Engineer: The target is a Saliceae homolog of the translation factor SUI1. The site spans a helical face and nearby loops, including a stretch near the amino terminus.

Target: MSEFDNAIPTAFDPFAEANAEDSGAGTKDYVHVRVQQRNGRKSLTTVQGLKKDYSYNKILKDLKKEFCCNGTVVQDPELGQVIQLQGDQRKNVSSFLVQAGIVKKENIKIHGF

Starting antibody Fv: VH: EVQLVQSGAEVKKPGASVKVSCKASGYTFTRAAMHWVRQAPGQGLEWMGRIIPILGEPNYAQKFQGRVTMTRDTSISTAYMELSRLRSDDTAVYYCARHIFDYWGQGTLVTVSS VL: QSVLTQPPSVSEAPRQRVTISCSGSSSNFERIDVHWYQQLPGKAPKLLIYYNNERAAGVSDRFSGSKSGTSASLAISGLQSEDEADYYCAAEALNSPATVFGGGTKLTVL

Predicted structure:
């Protein structure tokens, strides 16, 4: 109680980012939403970086139903689990993830806009 | 026509638990996170936690960790908040509120008195 | 010290304009979106402004929001007696799903 109370600023800041030095990567935990153009085929939207302990299959089920599209969860050797959706669903999936509380607006990056 | 309808007021003794329900209608329940916010008499709004209905995954404010449980039943579009080991300073109106933009339940007064 | 700070009360005459401030102390606050809620006496809060400056459906254009640096503002023009309420700003914490509410501002229309 005594020395801890008086020695160091004890401000908790709910708006602070993680310290890059302590976390290593610094800007971790972004969710990346991308579109892949495939030669002669329809576009593919990928969602990378959702929390690993979330059920990707439950999320995918609702995304497919909401957007009436095909999709799958794939395992990438470097990226881990990645949700793939048929078509350019970048705007739709980003809005859905934020509204559902799965990803915070400031933690999602939409590429190709 | 989105509505969040909460269970009725409750009077509890210290040490008891209370479970408040919030039934959603007018939208697809799993499309939005559900938050719980309380307001003591004459005081401001205090965030208690939220649940992701797709996943059933709650997150709690540190102040309530260990005393609060947030759950949902997707088959009846209902979220629940249970607060245990009640104290007199838990007397408040408890609200559910839908994530992002827009809708709050009518509030549930919980009075904790001996 | 990263609490959202609002003045406890403001007052202004009918048909005039009032501004309610919401200040954060963190350097990251300019990256944080602010929402505004109106709470009429005895009622649940109602969303007015989301993501700094977007009006919710059905909200009069007399209400507007802005944000600059570590401060956000709610402006109400053409004040009416029915605008008497408590007004709250809110923002999501950066590294958690928590929502932080300001202390609230009581608006009186004199």
């Amino acid at each position: 109680m005594s020395e801890f109370d008086n020695a160091i600023p004890t401000a908790f800041d709910p708006f602070a980012e993680a310290n890059a030095e302590d976390s290593g990567a610094g800007t971790k935990d972004y969710v990346h939403v991308r579109v892949q153009q495939r030669n002669g085929r329809k576009s593919l939207t990928t969602v990378q970086g959702l929390k690993k302990d979330y059920s990707y299959n439950k999320i995918l089920k609702d995304l497919k139903k909401e957007f009436c599209c095909n999709g799958t969860v794939v395992q990438d050797p470097e990226l881990g689990q990645v949700i793939q959706l048929q078509g350019d669903q970048r705007k739709n999936v980003s809005s859905f993830l934020v509204q559902a509380g799965i990803v915070k607006k400031e933690n999602i990056k939409i590429h190709g806009f | 026509e989105v509505q969040l309808v909460q269970s009725g007021a409750e009077v509890k003794k210290p040490g008891a638990s209370v479970k408040v329900s919030c039934k959603a209608s007018g939208y697809t329940f799993t499309r939005a996170a559900m938050h719980w916010v309380r307001q003591a008499p004459g005081q401001g709004l205090e965030w208690m936690g939220r649940i992701i209905p797709i996943l059933g995954e709650p997150n709690y404010a540190q102040k309530f960790q260990g005393r609060v449980t947030m759950t949902r039943d997707t088959s009846i579009s209902t979220a629940y908040m249970e607060l245990s080991r009640l104290r007199s300073d838990d007397t408040a109106v408890y609200y559910c509120a839908r994530h992002i933009f827009d809708y709050w339940g009518q509030g549930t007064l919980v009075t904790v008195s001996s | 010290q990263s609490v959202l700070t609002q003045p406890p009360s403001v007052s202004e005459a009918p048909r005039q304009r009032v501004t309610i401030s919401c200040s954060g102390s963190s350097s990251n606050f300019e990256r944080i979106d602010v929402h505004w809620y109106q709470q009429l006496p005895g009622k649940a809060p109602k969303l007015l402004i989301y993501y700094n400056n977007e009006r919710a459906a059905g909200v009069s254009d007399r209400f507007s929001g802005s944000k600059s640096g570590t401060s956000a503002s709610l402006a109400i023009s053409g004040l009416q007696s029915e605008d008497e309420a408590d007004y709250y700003c809110a923002a999501e914490a950066l590294n958690s799903p928590a929502t932080v509410f300001g202390g609230g501002t009581k608006l009186t229309v004199l």

Analyst: All structures and binding changes here are computed predictions, not measurements. Numbering runs sequentially along each chain, and antibody residues are marked heavy or light.

Engineer: Would a candidate with leucine in place of light Asn28 and phenylalanine in place of light Arg31 be preferred?

Analyst: No, the parent sequence, our best so far, is predicted to bind far better. Leucine reaches target Ala18 and Asn19 but forfeits a hydrogen bond to target Phe15's backbone. Phenylalanine finds no lasting partner, whereas arginine forms a salt bridge with target Glu17.

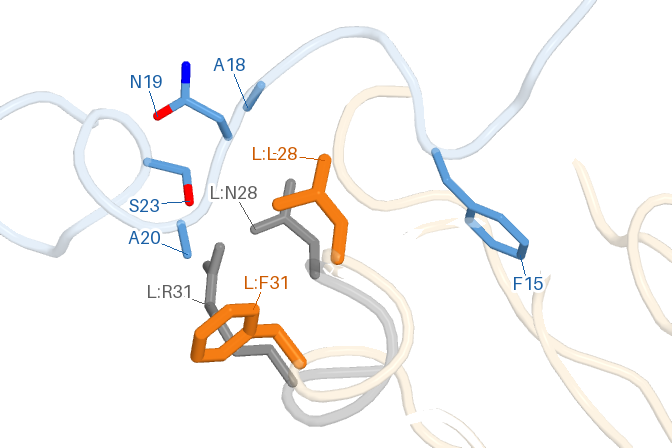
Light Leu28 and Phe31 (orange), with the old side chains overlaid (gray), and target Phe15, Ala18 and Asn19 (blue). Here and below, any dashes link polar atoms that lie close in one sampled model; the text goes by what most predictions agree on, which may be fewer bonds.

Engineer: Would you expect tryptophan in place of heavy Ile52 and asparagine in place of light Ser26 to loosen the hold?

Analyst: Yes, the predicted hold loosens greatly. Isoleucine rests against target Gly101 and Ile102, and serine hydrogen-bonds to target Asp13. Tryptophan may be too bulky, but no reliable structure emerges to show it.

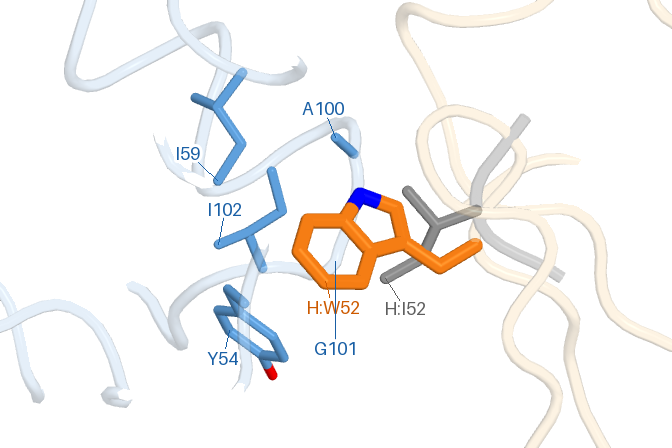
Heavy Trp52 with target Gly101 and Ile102.

Engineer: Should isoleucine in place of heavy Thr30 bind worse?

Analyst: Yes, worse by prediction. Isoleucine still touches target Asp62 but lacks the hydroxyl that hydrogen-bonds to it, probably leaving that charge less well satisfied.

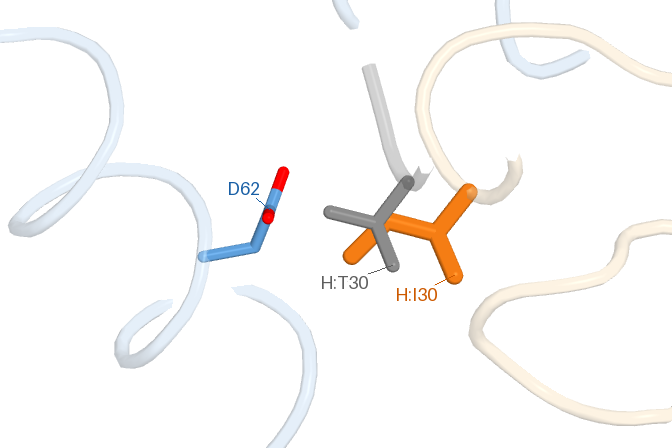
Heavy Ile30 with target Asp62.

Engineer: Would phenylalanine in place of heavy Ala32 and tyrosine in place of light Leu94 be preferred?

Analyst: Yes, predicted binding improves, making this the parent sequence. Phenylalanine offers target Gln99 a broader surface than alanine, and neighboring heavy Arg31 gains a hydrogen bond to that glutamine. Tyrosine keeps leucine's backbone bond to target Pro14. Neither substitution can be credited alone.

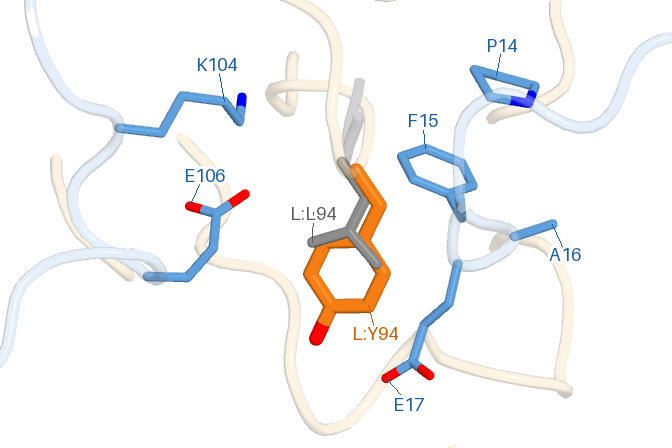
Light Tyr94 with target Pro14, Phe15 and Glu17.

Engineer: Would tyrosine in place of heavy Arg31, leucine in place of heavy Phe32 and valine in place of light Ser96 loosen the hold?

Analyst: Yes, the modelled hold is far weaker, and the antibody's placement is uncertain. Losing arginine's salt bridge to target Glu66 and hydrogen bond to target Gln99 plausibly contributes.

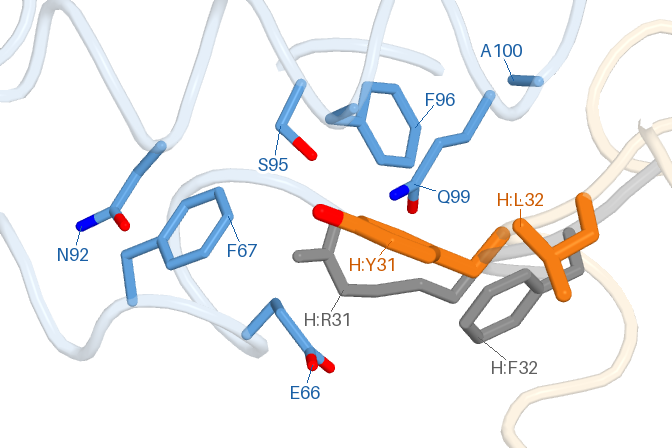
Heavy Tyr31 and Leu32 with target Glu66, Phe96 and Gln99.

Engineer: Should aspartate in place of heavy Ala33, alanine in place of heavy Ile54 and phenylalanine in place of light Tyr51 bind worse?

Analyst: Yes, it is predicted to bind far worse, with no dependable structure. Aspartate might bury a charge beside the backbone bond to target Gln99, while alanine could sacrifice isoleucine's packing against target Lys58 and Phe96.

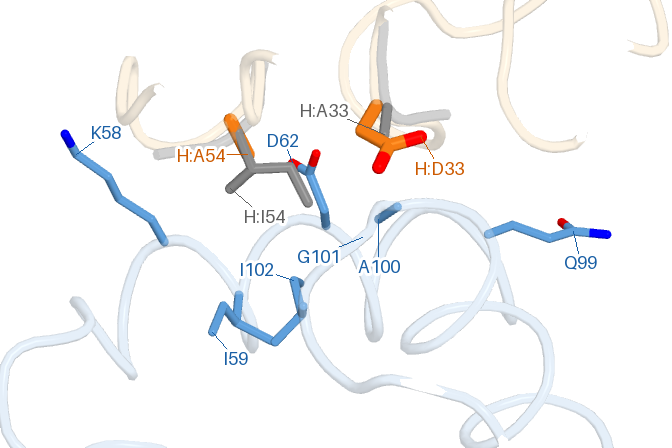
Heavy Asp33 and Ala54, overlaid on the earlier pose, with target Lys58 and Gln99.

Engineer: Would phenylalanine in place of heavy His99 be preferred?

Analyst: Yes, it is predicted to bind better and is carried forward. Both rings lie against target Val98 and Gln99, so the less polar one presumably suits that patch better.

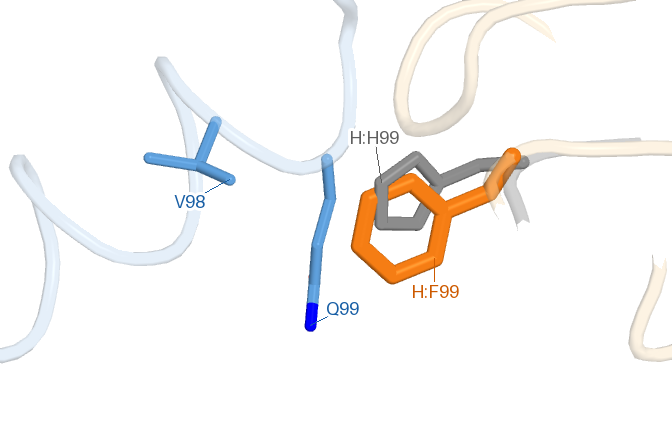
Heavy Phe99 with target Val98 and Gln99.

Engineer: Would asparagine in place of heavy Phe32, tyrosine in place of light Ser27 and glutamine in place of light Asp33 loosen the hold?

Analyst: Yes, the computed hold loosens. Tyrosine settles against target Glu17, but asparagine only grazes target Gln99, which also loses its hydrogen bond from heavy Arg31. Glutamine gives up aspartate's salt bridge to target Lys105.

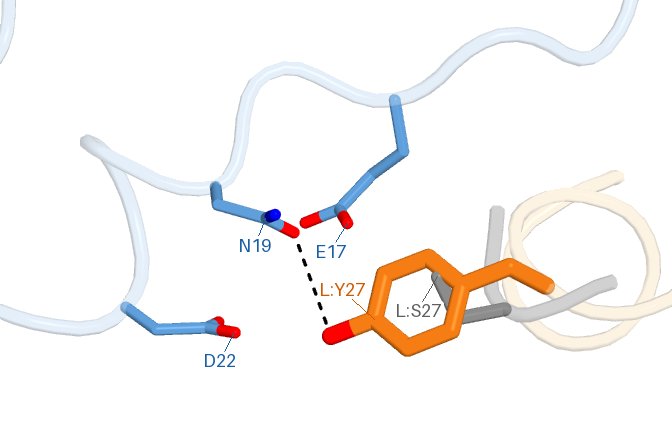
Light Tyr27 with target Glu17, Asn19 and Asp22.

Engineer: Should valines in place of heavy Ala33 and Ile54, with tyrosine in place of light Asn95, bind worse?

Analyst: No, this candidate is expected to bind better and becomes the parent sequence. Heavy Val33 keeps the backbone bond to target Gln99 and adds packing against target Ala100 and Gly101. Heavy Val54 retains target Lys58 and Asp62 but loses Ile59 and Phe96. Tyrosine meets target Glu17 and Ala18 instead of Lys28. Together, the gains apparently outweigh the losses.

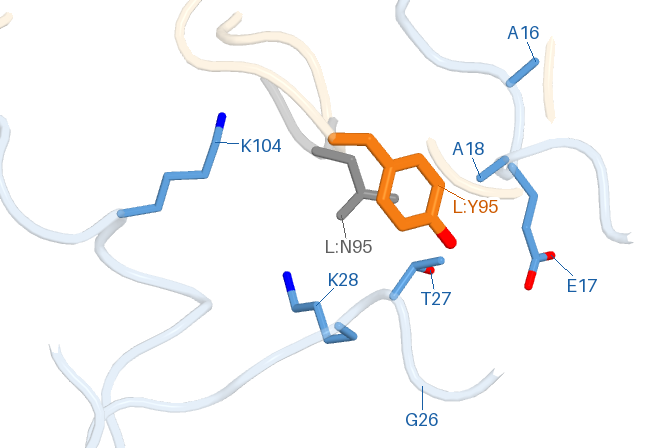
Light Tyr95 with target Glu17, Ala18 and Lys28.

Engineer: Would glutamate in place of light Tyr94 be preferred?

Analyst: No, neither is predicted to bind better, so the parent sequence stays. Packing against target Lys28 gives way to a backbone hydrogen bond with target Lys104, and the antibody shifts.

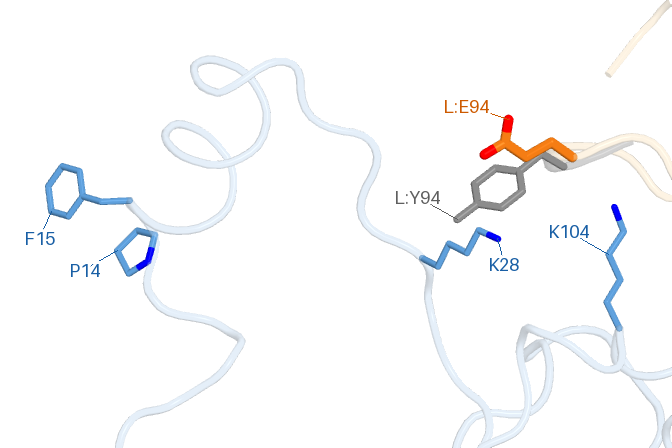
Light Glu94 with target Lys28 and Lys104.

Engineer: Would serine in place of light Asp33 loosen the hold?

Analyst: No, the predicted hold is essentially unchanged, and aspartate stays. The salt bridge to target Lys105 disappears, suggesting that it contributes little, as is common for charge pairs competing with water.

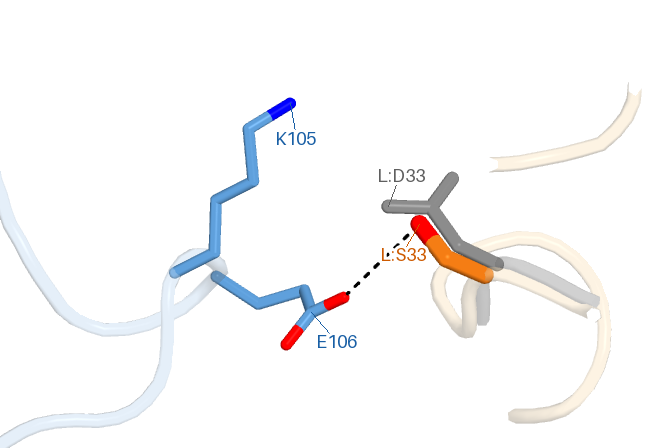
Light Ser33 with target Lys105 and Glu106.

Engineer: Should methionines in place of light Tyr94 and Val100 bind worse?

Analyst: No, about the same by prediction, and neither is kept. Tyrosine's contact with target Lys28 goes, as do valine's with target Pro14 and Phe15. The contacts don't explain this tolerance.

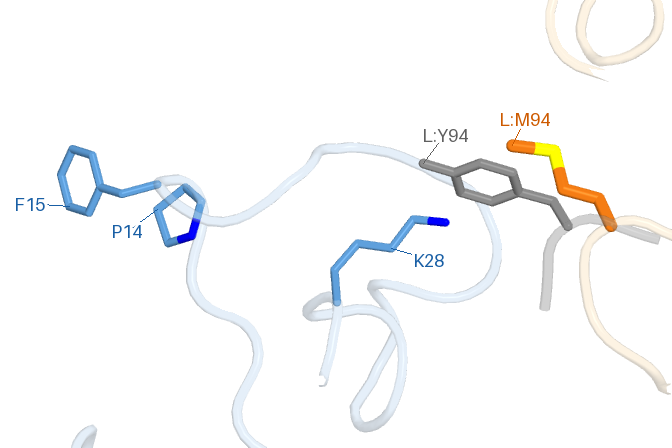
Light Met94 with target Pro14, Phe15 and Lys28.

Engineer: Would glutamate in place of light Tyr94 and asparagine in place of light Tyr95 be preferred?

Analyst: No, modelled binding is similar, so the tyrosines stay. The antibody shifts, and both replacements merely brush target Lys104, abandoning target Lys28, Glu17 and Ala18. Neither ring seems essential.

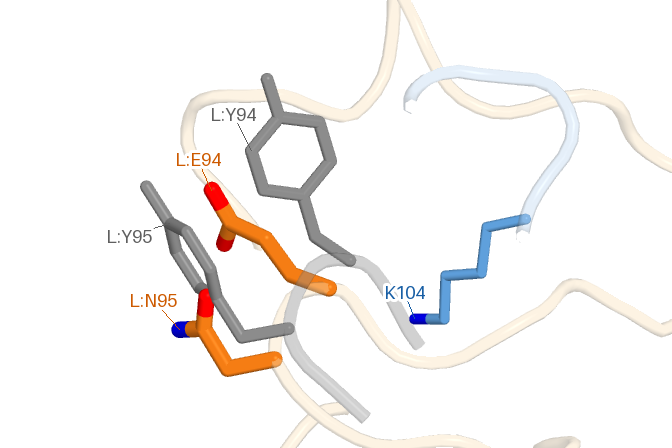
Light Glu94 and Asn95, with the old binder overlaid, and target Lys104.

Engineer: Would serine in place of heavy Phe32 and valine in place of heavy Ile52 loosen the hold?

Analyst: Yes, it is predicted to loosen. Serine scarcely reaches target Gln99, and heavy Arg31 again loses its hydrogen bond there. Valine keeps target Gly101 but falls short of Ile102. Either shortening could be responsible.

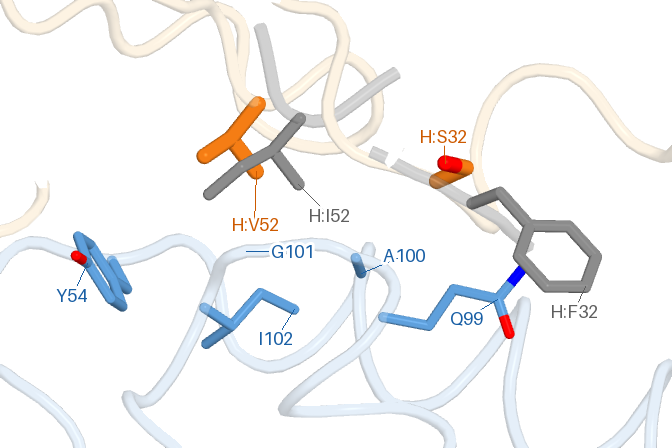
Heavy Ser32 and Val52 with target Gln99, Gly101 and Ile102.

Engineer: Should asparagine in place of heavy Arg50, isoleucine in place of light Ser26 and tryptophan in place of light Tyr94 bind worse?

Analyst: No, predicted binding is about level, leaving the parent sequence in place. Arginine's and serine's hydrogen bonds to the target backbone, at Gly101 and Phe15 respectively, vanish. The antibody shifts and tryptophan lies against target Glu106, perhaps compensating.

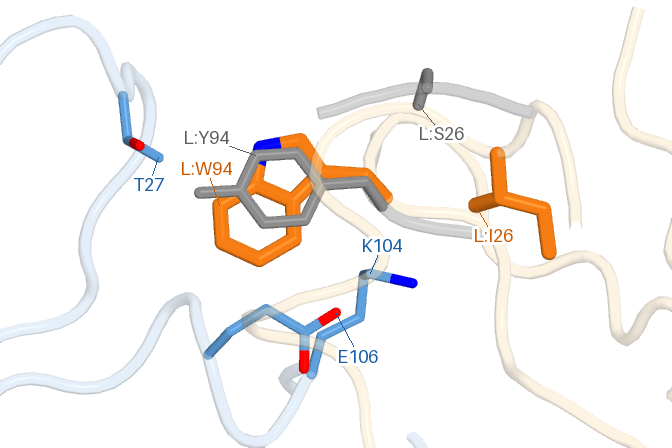
Light Trp94 and Ile26, with the old binder overlaid, and target Thr27, Lys104 and Glu106.

Engineer: Which candidate is best overall?

Analyst: The one carrying heavy Phe32, Val33, Val54 and Phe99 with light Tyr94 and Tyr95, predicted to bind far better than the start.

Its sequence: VH: EVQLVQSGAEVKKPGASVKVSCKASGYTFTRFVMHWVRQAPGQGLEWMGRIIPVLGEPNYAQKFQGRVTMTRDTSISTAYMELSRLRSDDTAVYYCARFIFDYWGQGTLVTVSS VL: QSVLTQPPSVSEAPRQRVTISCSGSSSNFERIDVHWYQQLPGKAPKLLIYYNNERAAGVSDRFSGSKSGTSASLAISGLQSEDEADYYCAAEAYYSPATVFGGGTKLTVL

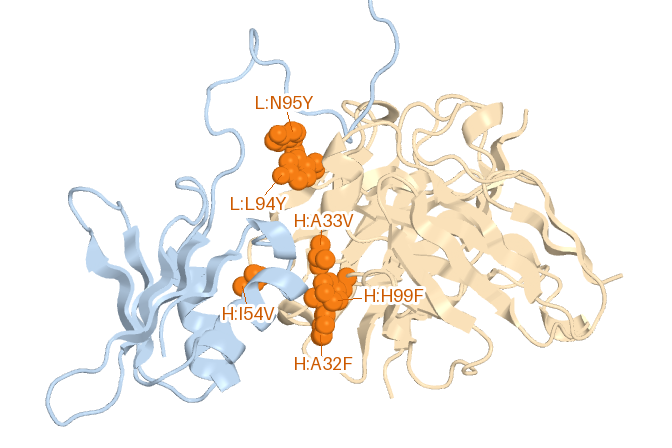
The final complex, target pale blue and antibody pale orange, with substituted side chains as orange spheres.

Engineer: What does this target want from a binder?

Analyst: The predictions favor nonpolar heavy-chain packing along target Val98 to Ile102: phenylalanine at heavy 32 and 99, valine at heavy 33 and isoleucine at heavy 52. Of these, only heavy Phe99 is supported by a lone substitution. Target Asp62 favors a hydrogen-bonding partner at heavy 30, and target Glu66 probably arginine at heavy 31.

The light chain covers target Asp13 to Ala18 and tolerates changes at light 33, 94, 95 and 100. Avoid making light Asn28 and Arg31 hydrophobic together. Combined substitutions also caution against shrinking heavy Phe32, putting aspartate at heavy 33 or resizing heavy Ile52.